Q: The target is the bacterial type IV secretion system putative lipoprotein VirB7: MKKYILALLILVVVSACSNNSWRTASRESAGIAPRPDIDKSAVIEVYAADAYSWRGWFAVHTWIALKTENAAEYTVYEVVGWRVRSGLPALREYKTPTPDRFWYGAEPQKVLSIQGDKAARLIPQITSAISRYPWANEYTIFPGPNSNTFPAWIGLQVPELELKMPFNAIGSGYAD

The starting minibinder is: SLEDSLPDDATVFEKMKEYMKMAQAGKVSFYEIIKFFSDNDKAKFTPEEQAEIDDLAGSDEFF

Co-folded model of the target and the binder:
Amino acid sequence: MKKYILALLILVVVSACSNNSWRTASRESAGIAPRPDIDKSAVIEVYAADAYSWRGWFAVHTWIALKTENAAEYTVYEVVGWRVRSGLPALREYKTPTPDRFWYGAEPQKVLSIQGDKAARLIPQITSAISRYPWANEYTIFPGPNSNTFPAWIGLQVPELELKMPFNAIGSGYAD
Amino acid sequence: SLEDSLPDDATVFEKMKEYMKMAQAGKVSFYEIIKFFSDNDKAKFTPEEQAEIDDLAGSDEFF
Repeated sequence: MKKYILALLILVVVSACSNNSWRTASRESAGIAPRPDIDKSAVIEVYAADAYSWRGWFAVHTWIALKTENAAEYTVYEVVGWRVRSGLPALREYKTPTPDRFWYGAEPQKVLSIQGDKAARLIPQITSAISRYPWANEYTIFPGPNSNTFPAWIGLQVPELELKMPFNAIGSGYAD
Repeated sequence: SLEDSLPDDATVFEKMKEYMKMAQAGKVSFYEIIKFFSDNDKAKFTPEEQAEIDDLAGSDEFF
């Protein structure tokens, strides 16, 4: 009897975790972004983290974070599909001191990092390009436009970034 | 491999569906699936075809 109760508890726990994995997946800061309370310089960062669930085996999610000189927070720009189902633009913008959060359990890595005078000069060019992004209200997981199409397209608009998307940033080629 | 699952004249849509099922089941190599997506990053699908692809990708659409 006790062994069947334990086996049942294990089964229930596994099922509950499967049903709510993304809801409980980590969204904590990875601690890799320049801290606004210490580093007053302008910052441009592009992050990649493994895509959620089985797609993470071969694909990443990417996003852009911008901090102007002396700002207390980053502004994050990213494209996410679930917003379109709710009638919202796929492209979202929000402020945070920690732009380097885990992507639903996946640790972010820096794809690009620029600081100082170069970042200060390029940020207005990036925000101008963002305002012209052609697919702000669209999301298609494949071939795109998806989350990776957005930074790839920005890199084409601002070539001085020398942004090189990870080869597993599926949807980057849609931007061409 | 995808060749074992589909006839030679399979469309890009038919290949995409099978590749997504194989990837979800862990039955495709990392190189094969990245190459397939890269080779077909300009594919055009009908609305009906796109809906099937989206369903296979998952209801959460987390990339």

A: All structures and binding outcomes here are computed predictions, with no measurements behind them.

Q: What is the net effect on binding of serine in place of the binder's Asp41?

A: A predicted net loss. Asp41 sits in a loop against the target's Gly173, and with serine the binder has no reliably modelled placement. Removing the charge may alter the loop, but there are no new contacts to judge that by. The starting design remains the baseline.

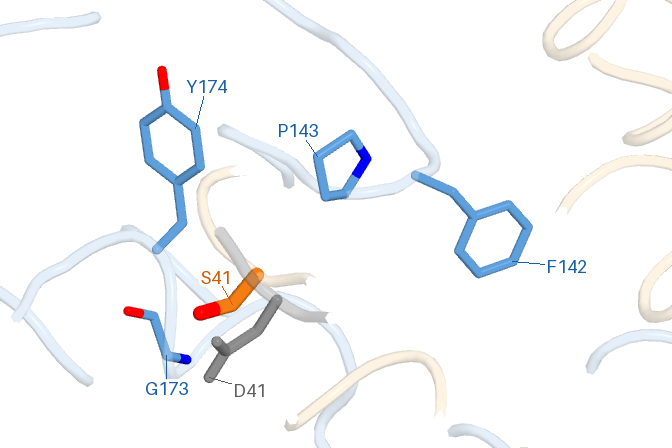
Serine (orange) in place of the binder's Asp41 (gray), with target residues Phe142, Pro143, Gly173 and Tyr174 in blue. Only one of the repeated predictions is pictured each time, with dashes for its possible hydrogen bonds; some don't hold up in repeat predictions, and the text doesn't count them.

Q: How do methionine in place of Gln24 and arginine in place of Glu61 alter the interaction?

A: They leave the predicted interaction essentially unaltered. In helix 1, methionine rests on the target's Trp54 as glutamine does. Loop residue Glu61 only grazes target Arg55 and Tyr139, and arginine finds no lasting partner. Elsewhere, binder Phe30 loses target Phe167, and binder Asp41 comes near the like-charged target Asp176. Neither substitution is kept.

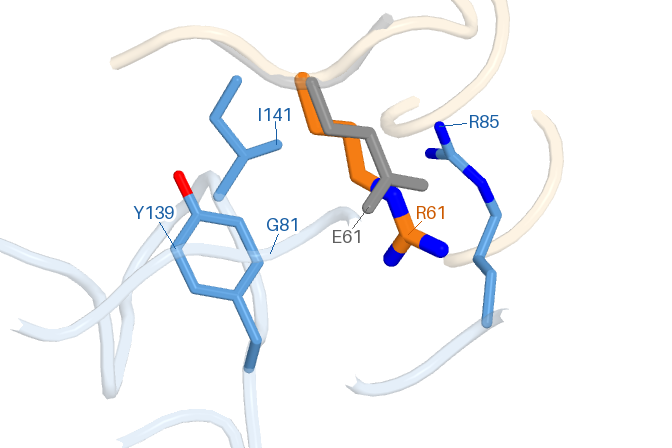
Arginine in place of Glu61, with target residues Arg85, Tyr139 and Ile141.

Q: Which direction does binding move with methionine in place of Phe45?

A: Sharply downward, in the prediction. Phe45, in a binder loop, lies against the target's Phe142, and the methionine variant cannot be placed with confidence. Both side chains are hydrophobic, which suggests that the flat, rigid ring supplies a fit that a flexible chain cannot. Phe45 stays.

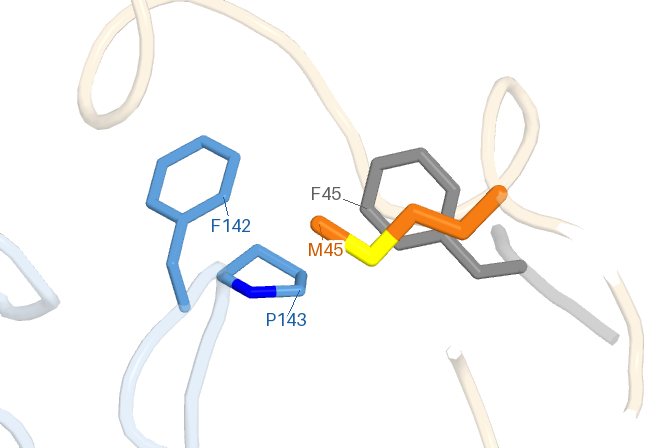
Methionine in place of Phe45, laid onto the earlier design's pose, with target residues Phe142 and Pro143.

Q: With histidine in place of Ile53 and isoleucine in place of Phe62, is this a worse binder than the baseline?

A: Yes, it is predicted to bind worse. Ile53, in helix 3, just brushes target Phe142. Loop residue Phe62 nestles against target Trp22 and Trp82, while its backbone hydrogen-bonds to target Arg55. The variant has no dependable bound arrangement. Lost aromatic packing is a plausible cause, though this trial cannot separate the substitutions. Both are dropped.

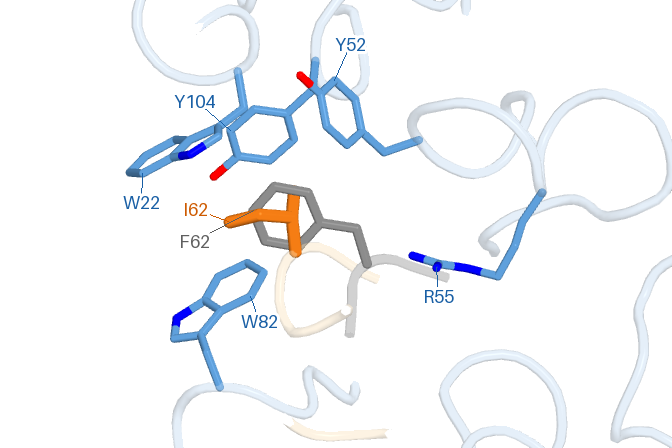
Isoleucine in place of Phe62, with target residues Trp22, Tyr52, Arg55, Trp82 and Tyr104.

Q: How would you characterise the impact of arginine in place of Ser38 on the bound state?

A: The modelled bound state is stabilised. Ser38, in helix 2, has no consistent contact with the target. Arginine lies against target Phe167 and hydrogen-bonds to its backbone, probably because it combines long reach with a hydrogen-donating tip. Binder Phe30 loses its own contact with that residue, apparently an affordable trade. Arg38 joins the baseline.

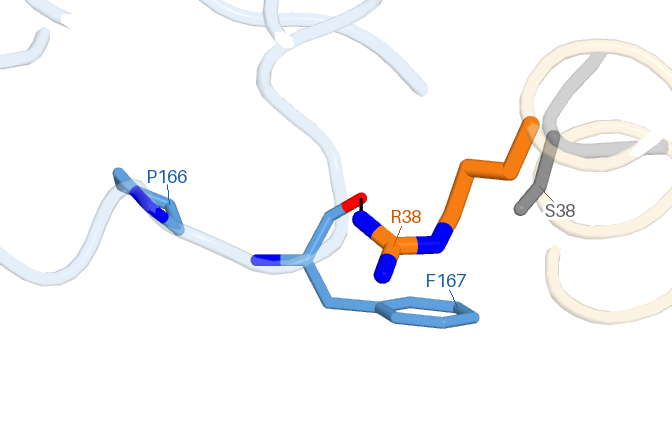
Arginine in place of Ser38, with target residues Pro166 and Phe167.

Q: Is binding better with arginine in place of Phe30 and serine in place of Asp41, or not?

A: Better, yes, as computed. Phe30, in helix 2, touches target Trp57 and Phe58. Arginine gives up Phe58 but keeps Trp57 and adds a hydrogen bond to its backbone. Ser41 meets target Gly173 just as aspartate does. Serine alone fares worse in the starting design, which points toward Arg30, but the background differs and the gain belongs to the pair. Both carry forward.

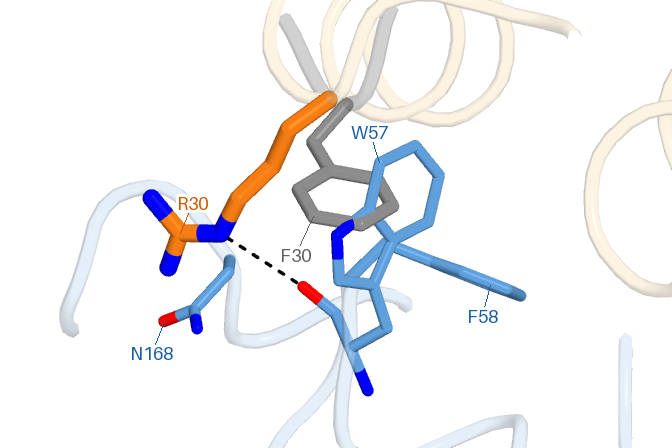
Arginine in place of Phe30, with target residues Trp57, Phe58 and Asn168.

Q: What is the net effect of glutamate in place of Asn40?

A: No appreciable net effect is predicted. Either residue at this helix 2 position only skims target Phe142 and Pro143, so the added charge seems to have little to act on. Binder Phe63 picks up contact with target Arg55, without evident benefit. The baseline keeps Asn40.

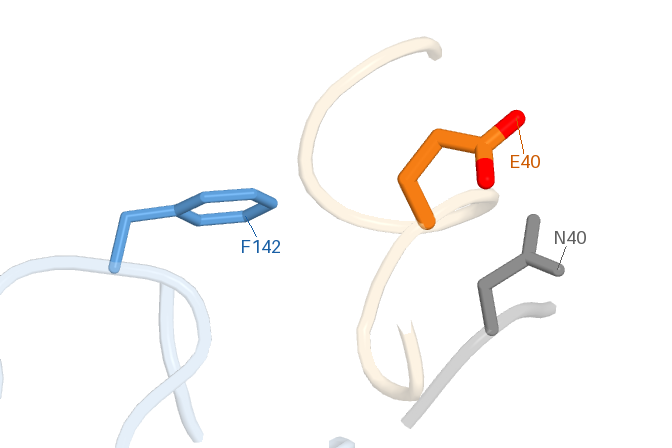
Glutamate in place of Asn40, with target residue Phe142.

Q: How does phenylalanine in place of Val28 alter the interaction?

A: It leaves the modelled interaction about the same. This loop position leans on target Trp57 with either side chain, and binder Phe63 again gains target Arg55. Valine apparently already provides what hydrophobic contact is useful here, and it stays.

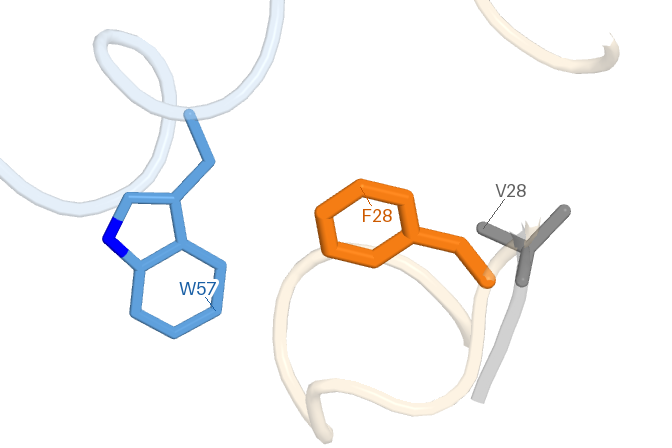
Phenylalanine in place of Val28, with target residue Trp57.

Q: Which way does binding move with leucine in place of Arg38 and tyrosine in place of Gly58?

A: Steeply downward, by prediction. Leucine still touches target Phe167, but its hydrocarbon side chain cannot make the hydrogen bond to the backbone. Loop residue Gly58 has only glancing contact with target Arg55, whereas tyrosine settles on target Ile141. The missing bond, the loss of glycine's backbone freedom, or both could be responsible. The baseline is unchanged.

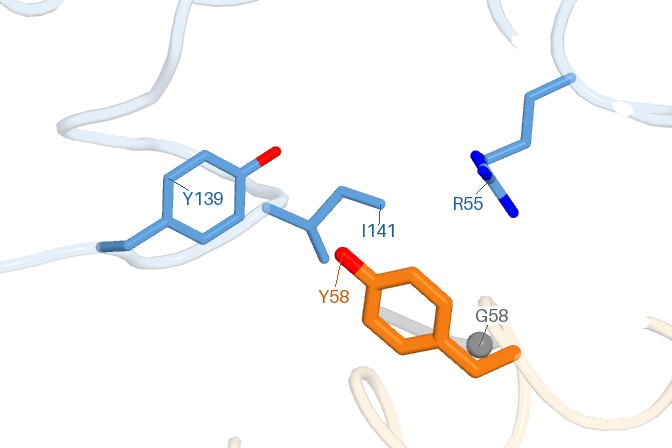
Tyrosine in place of Gly58, with target residues Arg55, Tyr139 and Ile141.

Q: Is the binder worse with leucine in place of Arg30 and glutamate in place of Gly58?

A: Yes, it is expected to bind worse. Leucine contacts target Trp57 and Phe58 but forfeits the hydrogen bond to the Trp57 backbone. Glutamate hardly engages target Arg55, despite their opposite charges. Again an arginine and the glycine go together, so neither substitution can take sole blame. Neither is retained.

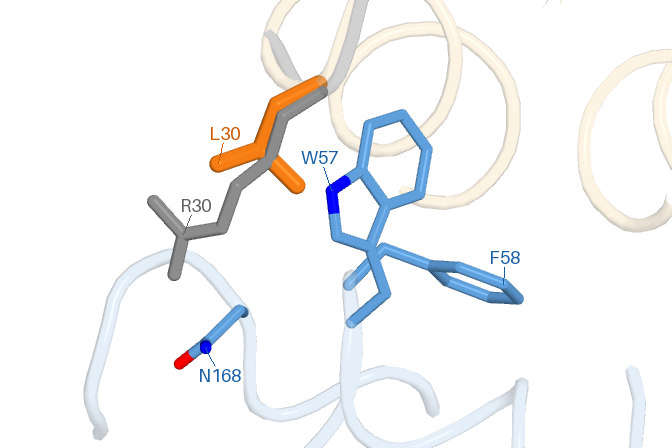
Leucine in place of Arg30, with target residues Trp57, Phe58 and Asn168.

Q: What do alanine in place of Ile34 and asparagine in place of Gly58 do to the bound state?

A: The computed bound state is destabilised. From helix 2, Ile34 spans target Phe58, Phe167 and Asn168, while the shorter alanine misses Phe58. Binder Asn58 makes no persistent contact, and neighbouring Ala57 loses its backbone hydrogen bond to target Arg55. Binder Lys35 gains target Phe167, but thinner packing or a disturbed loop may outweigh that. The baseline stands.

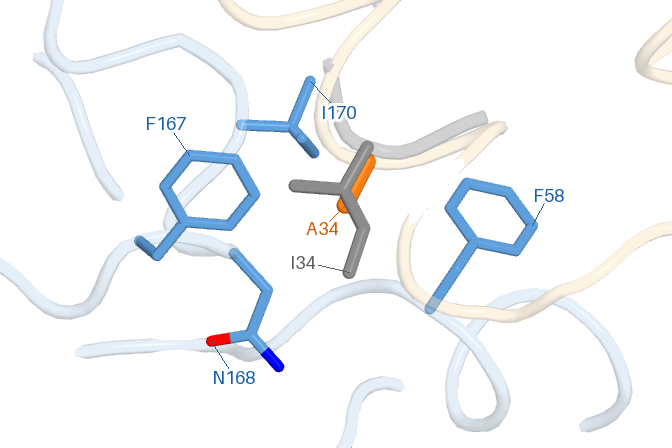
Alanine in place of Ile34, with target residues Phe58, Phe167, Asn168 and Ile170.

Q: Is binding better with alanine in place of Met16, or not?

A: Better, yes, in the prediction. This helix 1 position touches target Phe142 before and after. With alanine, binder Ile53 also meets that ring, and the backbone of binder Ser59 hydrogen-bonds to target Arg85. The smaller side chain may let its neighbours settle closer to the target. Ala16 enters the baseline.

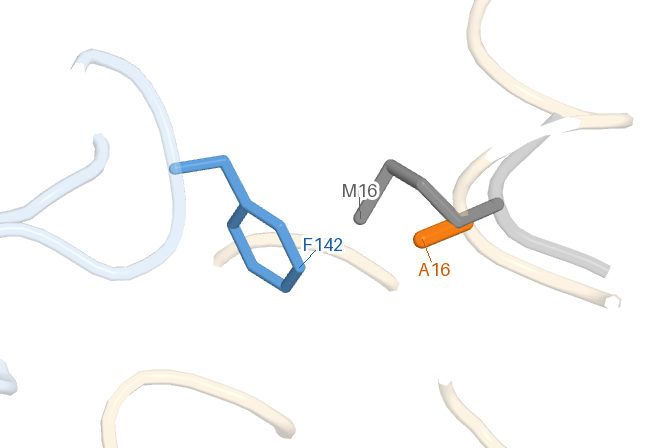
Alanine in place of Met16, with target residue Phe142.

Q: What is the net effect of tyrosine in place of Ile34?

A: A large net loss in predicted binding. Tyrosine keeps target Phe167 and Asn168, adds Ile170 and hydrogen-bonds to the Phe167 backbone, but lets go of Phe58. Meanwhile, binder Tyr31 and Arg38 both lose target Phe167, including the arginine's hydrogen bond. The bulky ring seems to gain its contacts at its neighbours' expense. Ile34 stays.

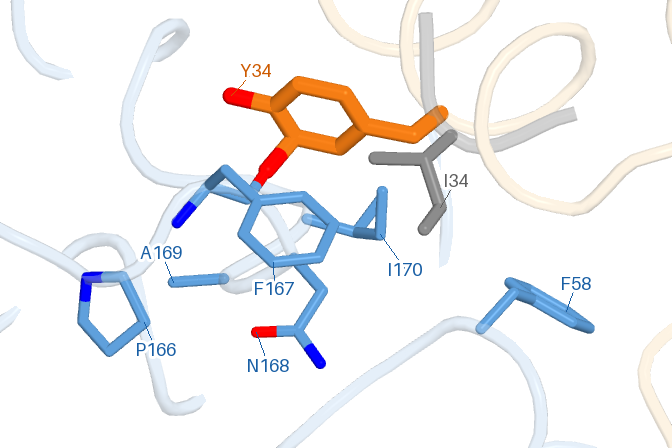
Tyrosine in place of Ile34, with target residues Phe58, Phe167, Asn168 and Ile170.

Q: How does valine in place of Ser41 alter the interaction?

A: The predicted interaction is practically unaltered. Serine touches target Gly173, and valine extends that to Gly171 and Tyr174. However, binder Lys42 no longer rests against target Asp176, so the gain and loss may cancel. The baseline keeps Ser41.

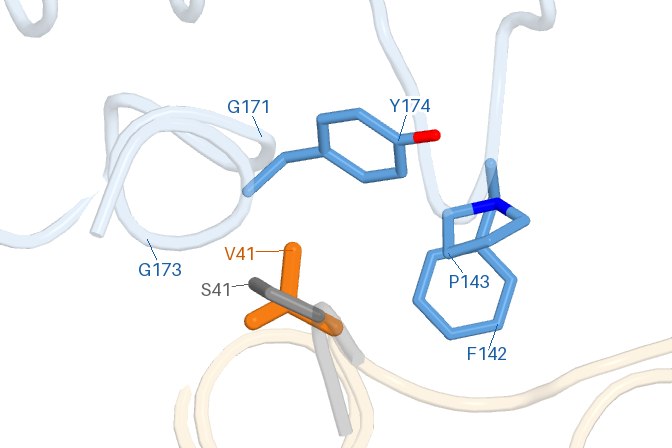
Valine in place of Ser41, with target residues Gly171, Gly173 and Tyr174.

Q: Which direction does binding move with arginine in place of Gln24 and leucine in place of Phe37?

A: Upward, as modelled. Both positions keep their target partners: Trp54 for Arg24, and Phe58, Phe142 and Ile170 for Leu37 in helix 2. The gains appear in the binder's tail, where Gly58 makes a backbone hydrogen bond and Glu61 a salt bridge to target Arg55, and the Phe63 backbone bonds to target Trp103. Binder Ile53 loses target Phe142, and binder Phe62 loses a backbone bond with target Tyr52. The binder may be seated differently, but the local contacts do not explain the gain or say which substitution supplies it. Both carry forward.

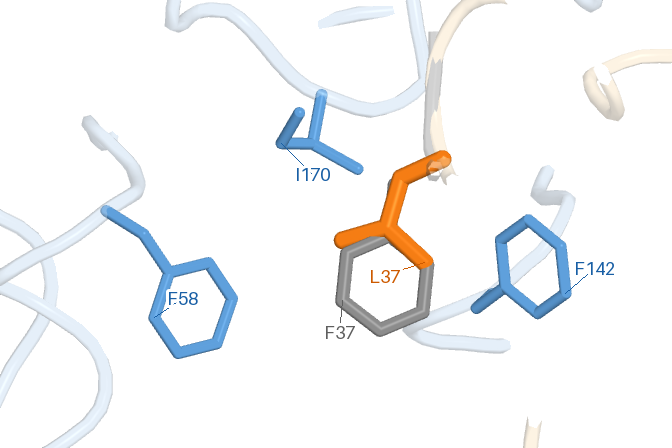
Leucine in place of Phe37, with target residues Phe58, Phe142 and Ile170.

Q: Is it a worse binder with tyrosine in place of Arg30 and tyrosine in place of Leu56?

A: Yes, it is predicted to bind far worse. Tyr30 lies on target Trp57 and Phe58 without arginine's hydrogen bond. Position 56, in helix 3, scarcely reaches target Trp54 either way. Binder Ile34 gains target Ile170, but binder Ala23, Asn40 and Phe63 lose target Trp54, Phe142 and Ala51, respectively. Such scattered losses suggest a shifted fit, which either substitution could cause. Both are dropped.

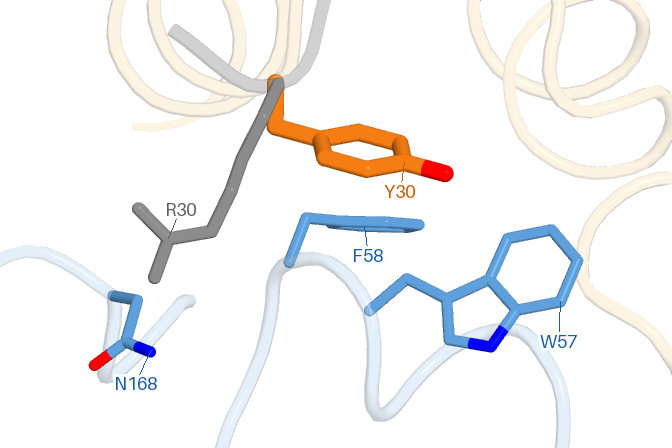
Tyrosine in place of Arg30, with target residues Trp57, Phe58 and Asn168.

Q: Which design ranks best overall?

A: The one carrying Ala16, Arg24, Arg30, Leu37, Arg38 and Ser41. It has a confidently modelled interface and is predicted to bind far better than the start.

Its sequence is: SLEDSLPDDATVFEKAKEYMKMARAGKVSRYEIIKFLRDNSKAKFTPEEQAEIDDLAGSDEFF

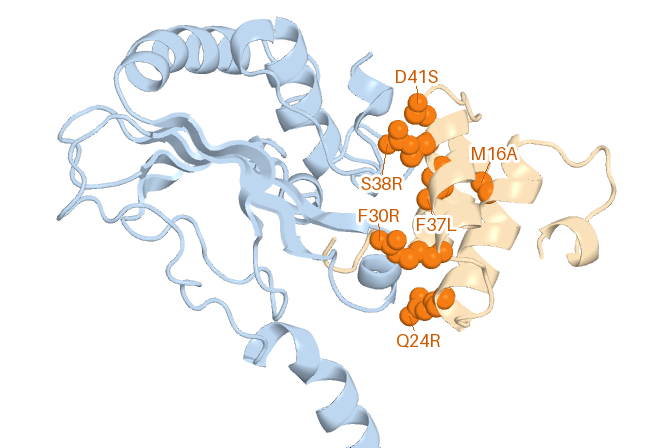
The whole final complex, with the target pale blue, the binder pale orange and the side chains that differ from the start as orange spheres.

Q: What does this target want from a binder?

A: The predictions favor hydrophobic packing on its aromatic residues, flanked by hydrogen bonds to its backbone. In binder helix 2, that means medium-sized aliphatic side chains, Ile33, Ile34 and Leu37, against target Phe58. On either side, binder Arg30 and Arg38 reach the backbones of target Trp57 and Phe167, although only Arg38 is tested alone.

Around target Phe142, they favor a small residue at binder position 16 and an aromatic ring at 45. In the tail, the best design keeps Gly58 and acidic Glu61 beside target Arg55, and aromatic Phe62 against target Trp22 and Trp82, though the evidence there comes from paired substitutions.

They argue against tyrosine at binder position 34 and methionine at 45 and, less directly, against shrinking Ile34 or replacing Arg30, Arg38 or Gly58. Extra bulk at 28, a negative charge at 40 and valine's additional contacts at 41 bring no predicted advantage.